Antibody Fv variants against a Hyphomonas excisionase

The target is excisionase from Hyphomonas sp.: MDDVIERLERIERLLAEQAAQPRYLDTRQASELTGIATVTLERWRVDGEGPPYVKLGRLVKYRTTDLHEFMGARLFGST

The starting Fv and first reference, numbered sequentially along each chain: VH: QVQLVQSGAEVKKPGASVKVSCKASGYTFTKNNIHWVRQAPGQRLEWMGWINPNFGNTRYSQKFQDRVTITRDTSTTTAYMELSSLRSEDTAVYYCALKPFALGGNVLAIWGQGTMVTVSS VL: DIVMTQSPDSLAVSLGERATINCKSSQSLHDPDLDFDSLAWYQQKPGQPPNLLIYWASTRASGVPDRFSGSGSGTDFTLTISSLQAEDVAVYYCHQGLGGTSTFGGGTKVEIK

Predicted complex (target, then binder):
């Protein structure tokens, strides 16, 4: 019971953060949103892992909704 | 429906090249890597490499890196695997497979039907 | 290169009995950044492509019957079929996906005794 409530509160917090966040985030901002180290996000791009990323001009960006989907899969073990 | 549909069987001579296609549908092509895996008759599965379809960057197995080229065409949502300098031991079924971005560890959730490539003199 | 070793090479099991397949890796498959083991199990029936059964060592893929279970950690992993059915006749492969590369085990052929 308490574990389910904690998970629901975390999901609600993530959804509220998504509504307030820019649509696209750089690697540092993605790190802050997800709690994943920037070096890990960068290594995952080389390893073919982690959240999808896009190119906007010369910059690598993460779509906020993709970050939330990635984090949701980790929270519940599968999607 | 998420689906990977591969090109048909090929017969090649030693020294030639083969290019196998993998048409993806039912998901966002650019968000999920495509892997290539082959299987010679009676042998184990053998990973060849992957492509990130958004940027076209690749990672290859050390065994194949000198002979394999993986590409894609985002407008047709199709990935390609080209293997050059074919030898008889390259006779195998070649599979493409979808790695969902949320499933870390190169988890290959959906597989194409396979393409038989026969290399004979 | 991470070597994946499966045992046994083949296994004959009576209908309704337990089948157990082992897989060992030459290095730990634990991913410290994701806190899971990068090990998956695939089933391949004759004339078909492989089919995902288990990922992250113990997570059952969607649509996979609950008679299939995965266990183990680090370097030692097990696939268990608790009550073998006729449709489970196949070759089973373990797979590691650590560090951006992949390696499959040699396969285990499961047959009806």
């Amino acid at each position: 019971m308490d574990d389910v409530i904690e998970r629901l509160e975390r999901i609600e917090r993530l959804l509220a953060e998504q509504a307030a966040q820019p649509r696209y985030l750089d690697t540092r901002q993605a790190s802050e949103l997800t709690g994943i180290a920037t070096v890990t996000l960068e290594r995952w791009r080389v390893d073919g892992e982690g959240p999808p990323y896009v190119k906007l001009g010369r910059l690598v960006k993460y779509r906020t909704t993709d970050l939330h989907e990635f984090m949701g899969a980790r929270l519940f073990g599968s999607t | 429906q998420v689906q990977l549909v591969q090109s048909g069987a090929e017969v090649k001579k030693p020294g030639a090249s083969v290019k196998v296609s993998c048409k993806a549908s039912g998901y966002t092509f650019t968000k999920n890597n495509i892997h290539w895996v082959r299987q010679a008759p009676g042998q184990r599965l053998e990973w060849m490499g992957w492509i990130n379809p958004n940027f076209g960057n690749t990672r290859y197995s050390q065994k194949f890196q000198d002979r394999v080229t993986i590409t894609r065409d985002t407008s047709t949502t199709t990935a390609y695997m080209e293997l050059s300098s074919l030898r008889s031991e390259d006779t195998a079924v070649y599979y493409c497979a979808l790695k969902p971005f949320a499933l870390g560890g190169n988890v290959l959730a959906i597989w194409g039907q396979g393409t038989m490539v026969t290399v004979s003199s | 290169d991470i070597v994946m070793t499966q045992s046994p090479d083949s296994l004959a099991v009576s209908l309704g009995e337990r089948a157990t397949i082992n897989c060992k890796s030459s290095q730990s498959l634990h991913d410290p950044d994701l806190d899971f083991d990068s090990l998956a199990w695939y089933q391949q029936k004759p004339g078909q492509p492989p089919n995902l059964l288990i990922y992250w060592a113990s997570t059952r893929a969607s649509g996979v019957p609950d008679r299939f279970s995965g266990s183990g950690s680090g370097t030692d992993f097990t696939l268990t079929i608790s009550s073998l059915q006729a449709e489970d006749v196949a070759v089973y492969y373990c797979h590691q996906g650590l560090g951006g590369t992949s390696t499959f085990g040699g396969g285990t052929k499961v047959e009806i005794k």

All structures and the effects of all edits are inferred from computational prediction, not measured.

Per the model, heavy-chain N52Y with light-chain G100F appears to compromise binding. Heavy-chain Asn52 only grazes target Tyr53, as light-chain Gly100 does target Asp47. The variant has no reliable pose, so crowding by the new rings is only a guess. The reference stands.

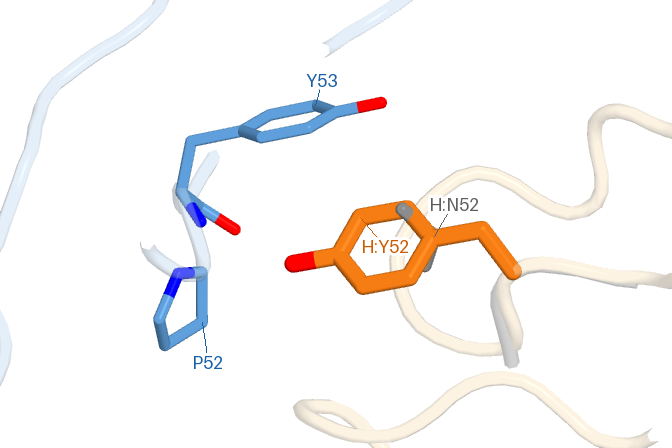
Heavy-chain N52Y overlaid on the reference pose near target Pro52 and Tyr53, with the old side chain gray, the new orange and target residues blue. Only one of the repeated predictions is pictured each time, with dashes for its possible hydrogen bonds; the discussion ignores those that don't recur across predictions.

For heavy-chain N54S with light-chain H30F, the prediction is tighter binding than the reference. In CDR-H2, Ser54 keeps the hydrogen bond to the target's Tyr53 backbone, while light-chain position 30 makes no lasting contact either way. Heavy-chain Asn57 and Arg59 gain hydrogen bonds to target Tyr53 and the Val46 backbone, although heavy-chain Asn33 loses its bond to target Gly48. The smaller serine may help the loop settle. This variant becomes the reference.

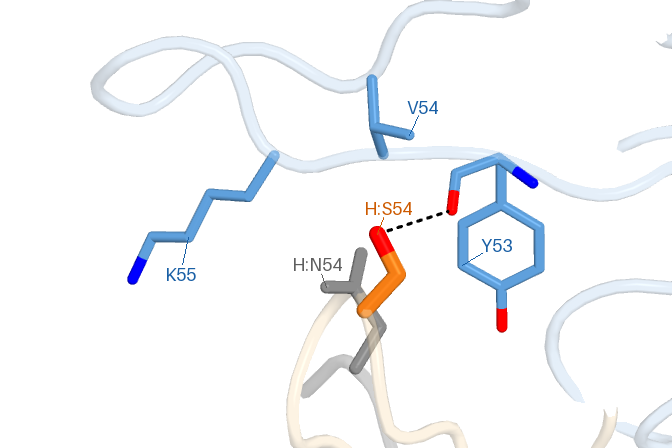
Heavy-chain N54S with target Tyr53, Val54 and Lys55.

If heavy-chain N33Q and N57I are made, binding is likely to be much poorer. Isoleucine cannot replace Asn57's hydrogen bond to target Tyr53, and glutamine lengthens a side chain lying near target Gly48. No dependable pose emerges to tell these effects apart, and both edits are dropped.

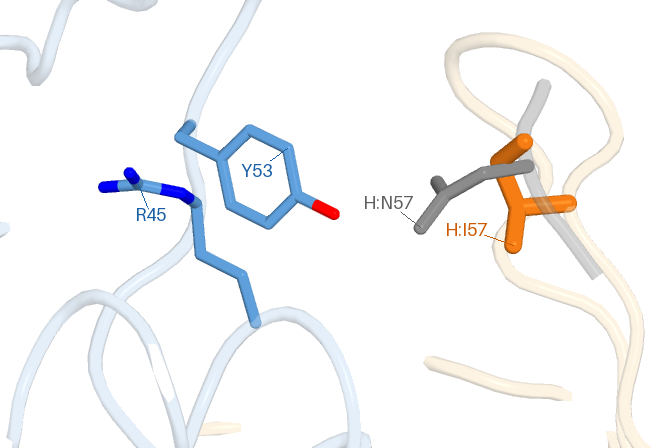
Heavy-chain N57I with target Arg45 and Tyr53.

Set against the reference, the heavy-chain W50F and G104Q variant is predicted to bind about the same. Phe50 still covers target Asp47 and Gly48 but loses Val46, while Gln104 in CDR-H3 reaches target Phe70. The loss and gain may cancel. The reference is unchanged.

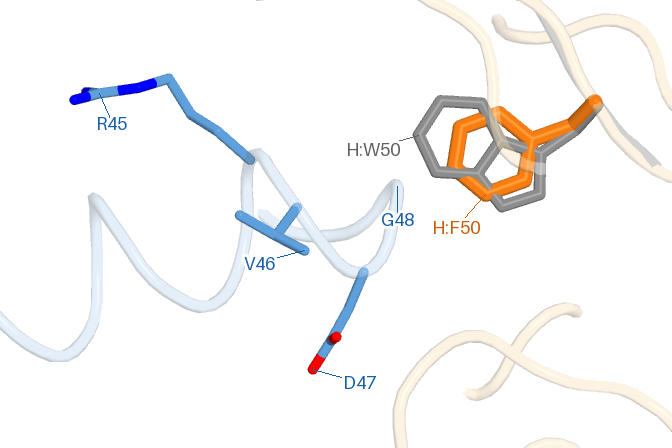
Heavy-chain W50F with target Val46, Asp47 and Gly48.

Modeling suggests that, upon heavy-chain N33D and F55N, the binder loses much of its affinity. Phe55 lies against target Tyr53, Lys55 and Val60, a surface that polar asparagine may suit poorly, and Asp33 would bring negative charge near target Asp47 and Glu49. Without a trustworthy pose, both explanations are tentative. Neither edit stays.

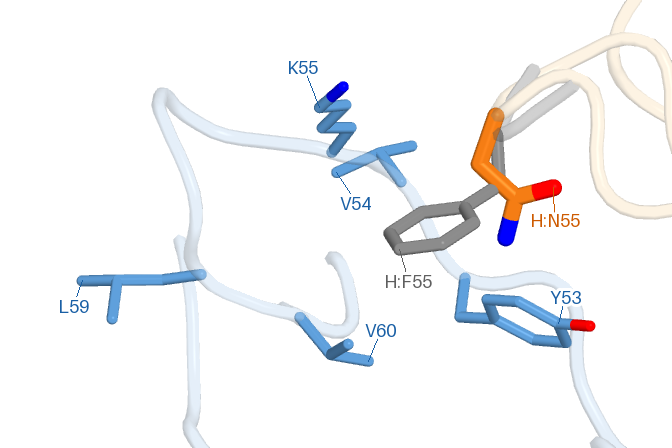
Heavy-chain F55N overlaid on the reference pose near target Tyr53, Lys55 and Val60.

Once heavy-chain F101L and light-chain G100P are in place, the binder is expected to bind more loosely. Phe101 in CDR-H3 spans target Pro52, Glu69 and Phe70, whereas leucine reaches only Pro52. Light-chain Pro100 meets target Val46, but heavy-chain Arg59 loses its salt bridge to target Asp47. Either loss could matter, and the variant is discarded.

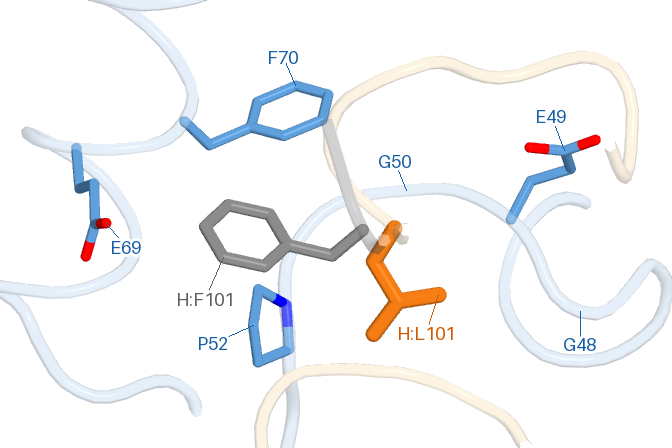
Heavy-chain F101L with target Pro52, Glu69 and Phe70.

In the model, heavy-chain F101Y with light-chain Y55H appears to be neutral. Tyr101 keeps a ring against target Pro52 and Phe70 and hydrogen-bonds to Glu69, suggesting that the site accepts either aromatic. The light-chain framework edit gives up only a faint contact with target Gly77. The reference stands.

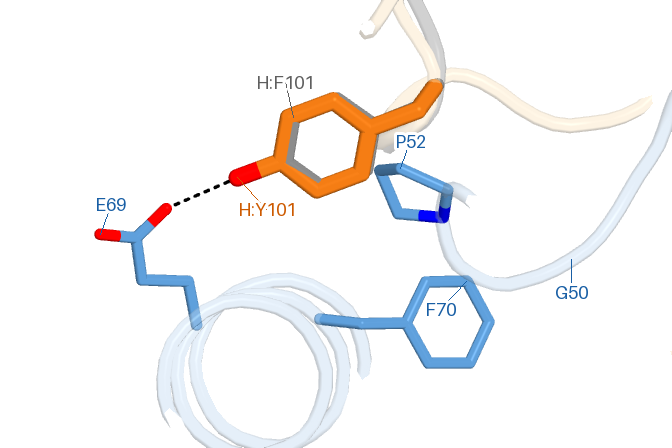
Heavy-chain F101Y with target Pro52, Glu69 and Phe70.

The variant with heavy-chain S54H and light-chain D33E is likely a looser binder than the reference. Ser54 bonds to the target's Tyr53 backbone, and Asp33 in CDR-L1 rests on target Thr40 and Trp44 while pairing with Arg43. Larger side chains may disturb either fit, but the pose is too uncertain to say. Both edits are dropped.

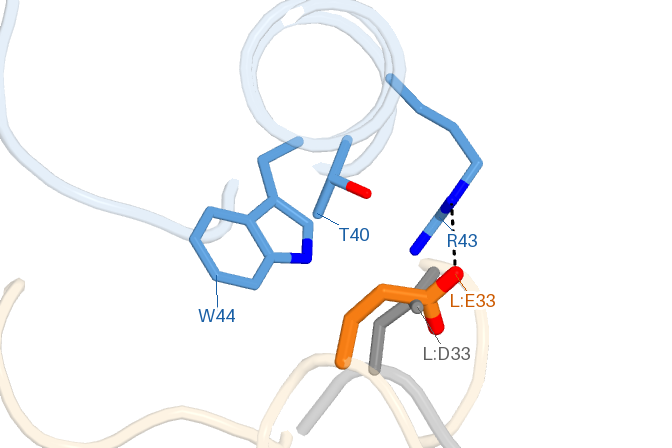
Light-chain D33E with target Thr40, Arg43 and Trp44.

With heavy-chain F55Y and G105F, binding is likely to be poorer. Tyr55 touches the same target residues as phenylalanine did. In CDR-H3, however, Phe105 loses glycine's backbone hydrogen bond to target Glu49, which makes it the likelier cause. The reference is kept.

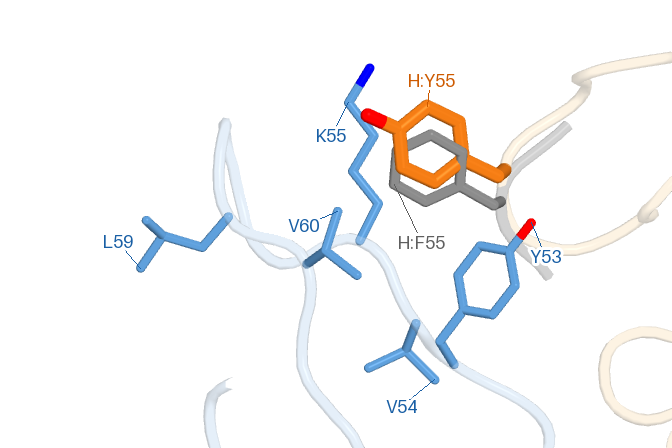
Heavy-chain F55Y with target Tyr53, Lys55 and Val60.

Compared with the reference, the variant with heavy-chain G105Y and light-chain G100E is predicted to bind far more weakly. It has no reliable pose. Tyrosine may disrupt the heavy-chain backbone's approach to target Glu49, and the new glutamate may be repelled by target Asp47. Neither edit is retained.

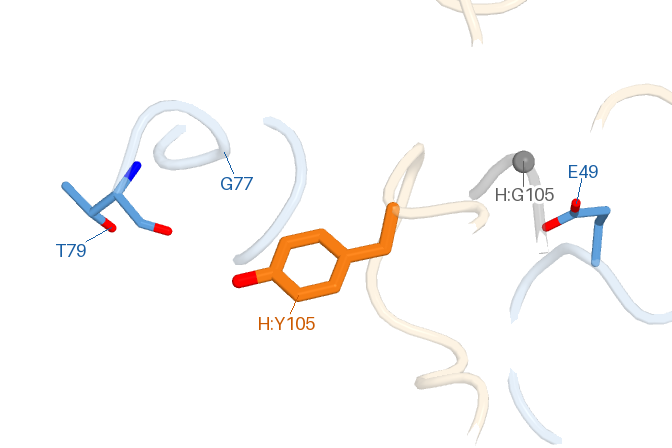
Heavy-chain G105Y overlaid on the reference pose near target Glu49, Gly77 and Thr79.

Modeling suggests that, upon heavy-chain F55V and A102T, the binder gains substantial affinity. Val55 keeps target Tyr53 and Lys55 but releases Val60, so a compact hydrophobic group seems sufficient. Thr102 sits against the target's helical Ala73, which alanine only brushed. Heavy-chain Asn33 also regains its bond to the target's Gly48 backbone. The credit cannot be divided, and both edits enter the reference.

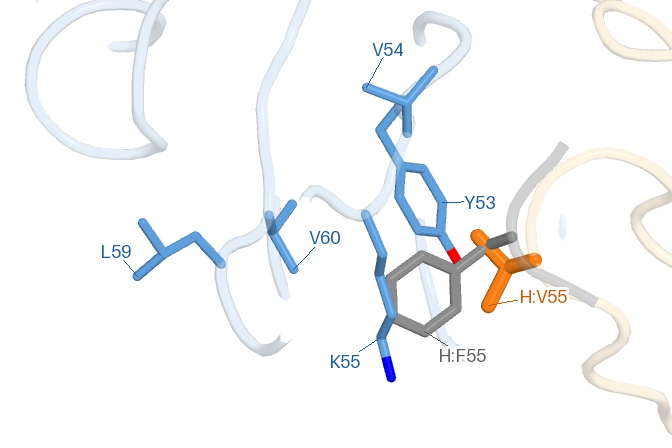
Heavy-chain F55V with target Tyr53, Lys55 and Val60.

Once heavy-chain G105D and light-chain Y55N are made, the binder is expected to bind much more loosely. Aspartate would put negative charge beside target Glu49, where glycine's backbone bonds, while light-chain Tyr55 only skims target Gly77 and Ser78. Repulsion is plausible, though no dependable pose supports it. The variant is set aside.

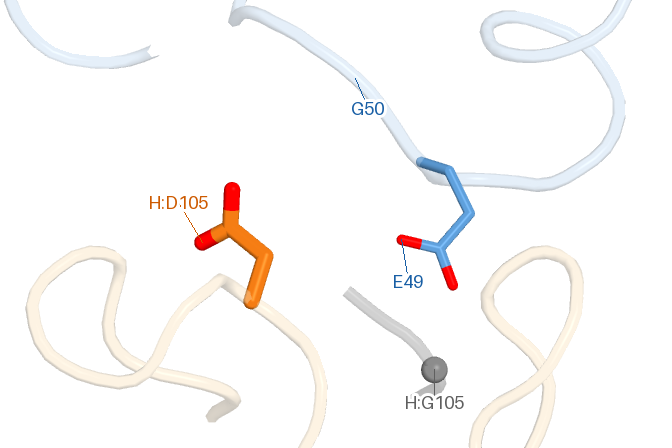
Heavy-chain G105D overlaid on the reference pose near target Glu49 and Gly50.

Per the model, heavy-chain W50F with light-chain D33E appears to compromise binding. Phe50 again loses target Val46. Light-chain Glu33 keeps the salt bridge to target Arg43 and hydrogen-bonds to Thr40, but gives up Trp44 and a backbone bond to Arg74. Since W50F appeared in a neutral pair earlier, the longer acid is the stronger suspect. The reference stands.

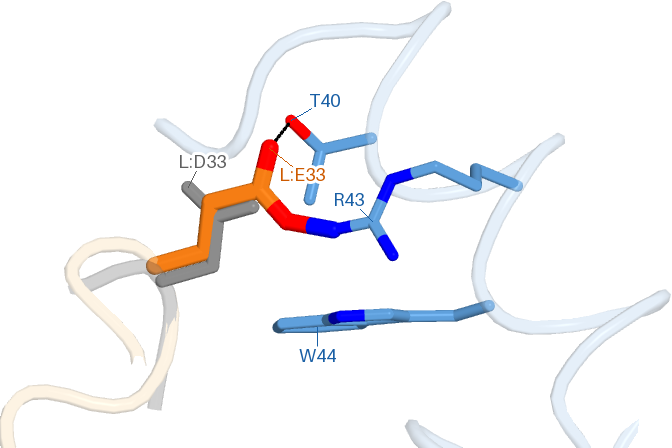
Light-chain D33E with target Thr40, Arg43 and Trp44.

For heavy-chain F101I with G105R, the prediction is far looser binding than the reference. Ile101 touches target Pro51, Pro52 and Phe70 but not Glu69. Arg105 keeps the backbone bond to target Glu49, yet brings its charge close to target Arg43. Repulsion and the missing ring may both contribute, and the edits are dropped.

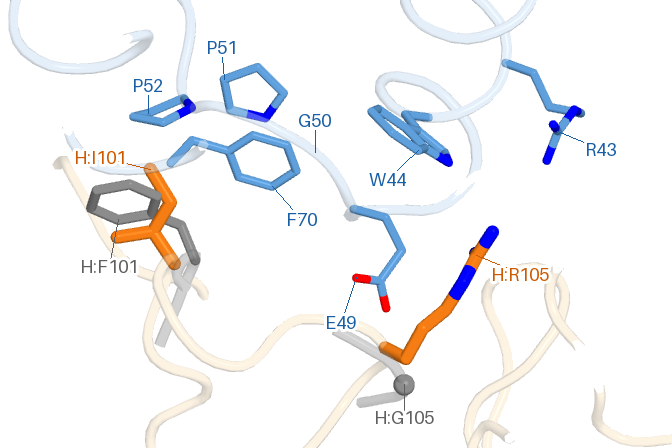
Heavy-chain F101I and G105R with target Arg43, Glu49, Pro52 and Phe70.

If heavy-chain K31W and G104Y are made, binding is likely to be much poorer. In CDR-H1, Trp31 meets target Pro52 and Glu69 but forfeits lysine's salt bridge to Asp66. Tyr104 presses on target Trp44 and Glu49, while light-chain Asp33 loses its contacts with target Thr40, Trp44 and Arg74. The added bulk may displace that neighbor. The reference is unchanged.

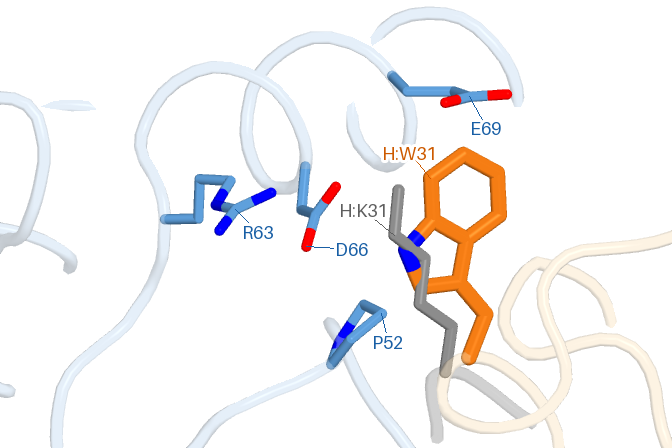
Heavy-chain K31W with target Pro52, Asp66 and Glu69.

Relative to the reference, the variant with heavy-chain N106G and light-chain F36I is predicted to bind more tightly. Gly106 keeps the backbone hydrogen bond to target Glu49, and light-chain position 36 has no stable target contact before or after. The contacts do not explain the gain, though glycine may ease the CDR-H3 conformation. This variant becomes the reference.

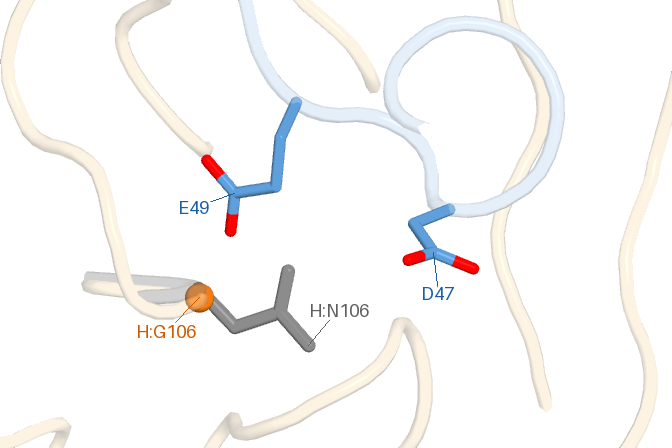
Heavy-chain N106G with target Asp47 and Glu49.

Modeling suggests that, upon heavy-chain T102P and light-chain G99S, the binder loses affinity. Pro102 still touches target Ala73, and light-chain Ser99 stays at the fringe of target Asp47. Contacts offer no clear cause, although both edits restrict loop backbones. Neither is kept.

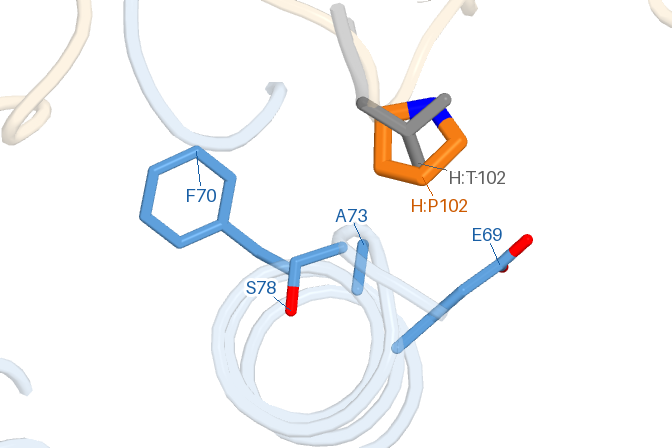
Heavy-chain T102P with target Phe70 and Ala73.

Once heavy-chain N52G and F101Q are in place, the binder is expected to bind far more loosely. Gly52 loses a marginal contact with target Tyr53. Gln101 keeps target Pro52 but leaves Glu69 and Phe70, again suggesting that this patch needs a ring. A new salt bridge from heavy-chain Lys31 to target Glu69 apparently does not compensate. The reference stands.

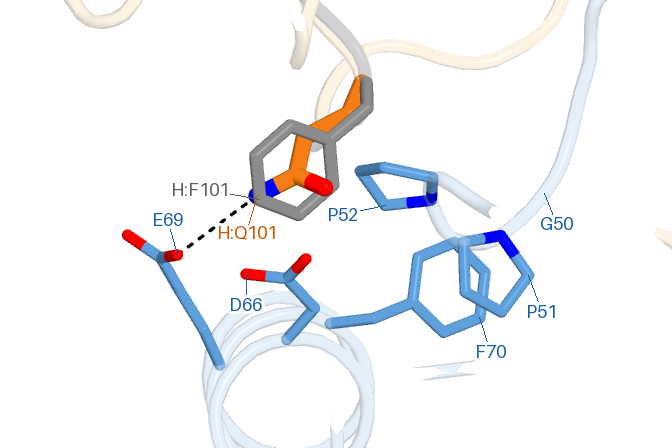
Heavy-chain F101Q with target Pro52, Glu69 and Phe70.

The best design carries heavy-chain N54S, F55V, A102T and N106G and light-chain H30F and F36I. It has a confidently modelled interface and is predicted to bind far better than the starting Fv.

Its sequence is: VH: QVQLVQSGAEVKKPGASVKVSCKASGYTFTKNNIHWVRQAPGQRLEWMGWINPSVGNTRYSQKFQDRVTITRDTSTTTAYMELSSLRSEDTAVYYCALKPFTLGGGVLAIWGQGTMVTVSS VL: DIVMTQSPDSLAVSLGERATINCKSSQSLFDPDLDIDSLAWYQQKPGQPPNLLIYWASTRASGVPDRFSGSGSGTDFTLTISSLQAEDVAVYYCHQGLGGTSTFGGGTKVEIK

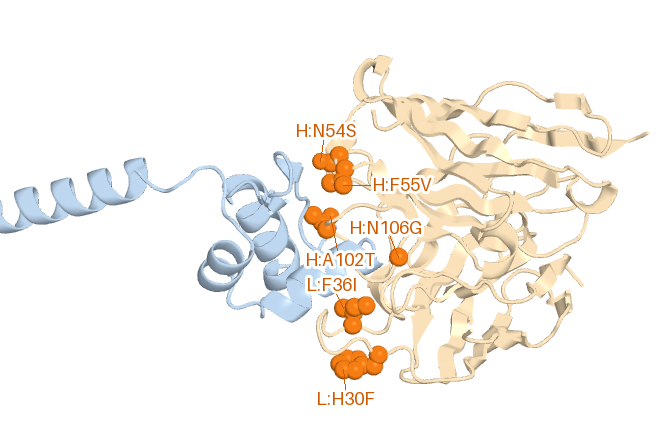
The final complex, with the target pale blue, the binder pale orange and side chains that differ from the start as orange spheres.

Because every variant pairs two edits, preferences at single positions are inferences. The predictions favor a binder that grips the target's loop from Gly48 to Tyr53 and its flanking helices. In the heavy chain, that means phenylalanine or tyrosine at 101 against target Pro52 and Phe70, threonine at 102 against Ala73, and glycines at 105 and 106 offering their backbones to Glu49. Near target Tyr53, they favor small polar groups at heavy-chain 54 and 57 and compact, hydrophobic valine at 55, with heavy-chain Asn33 and Trp50 covering target Gly48.

The favored design also matches charges: heavy-chain Lys31, Arg59 and Lys99 pair with target Asp66, Asp47 and Glu49, respectively, and the short light-chain Asp33 pairs with target Arg43. The predictions disfavor nonaromatic residues at heavy-chain 101, a longer acid at light-chain 33, added negative charge near target Asp47 and Glu49, and replacing the glycine at heavy-chain 105 or light-chain 100.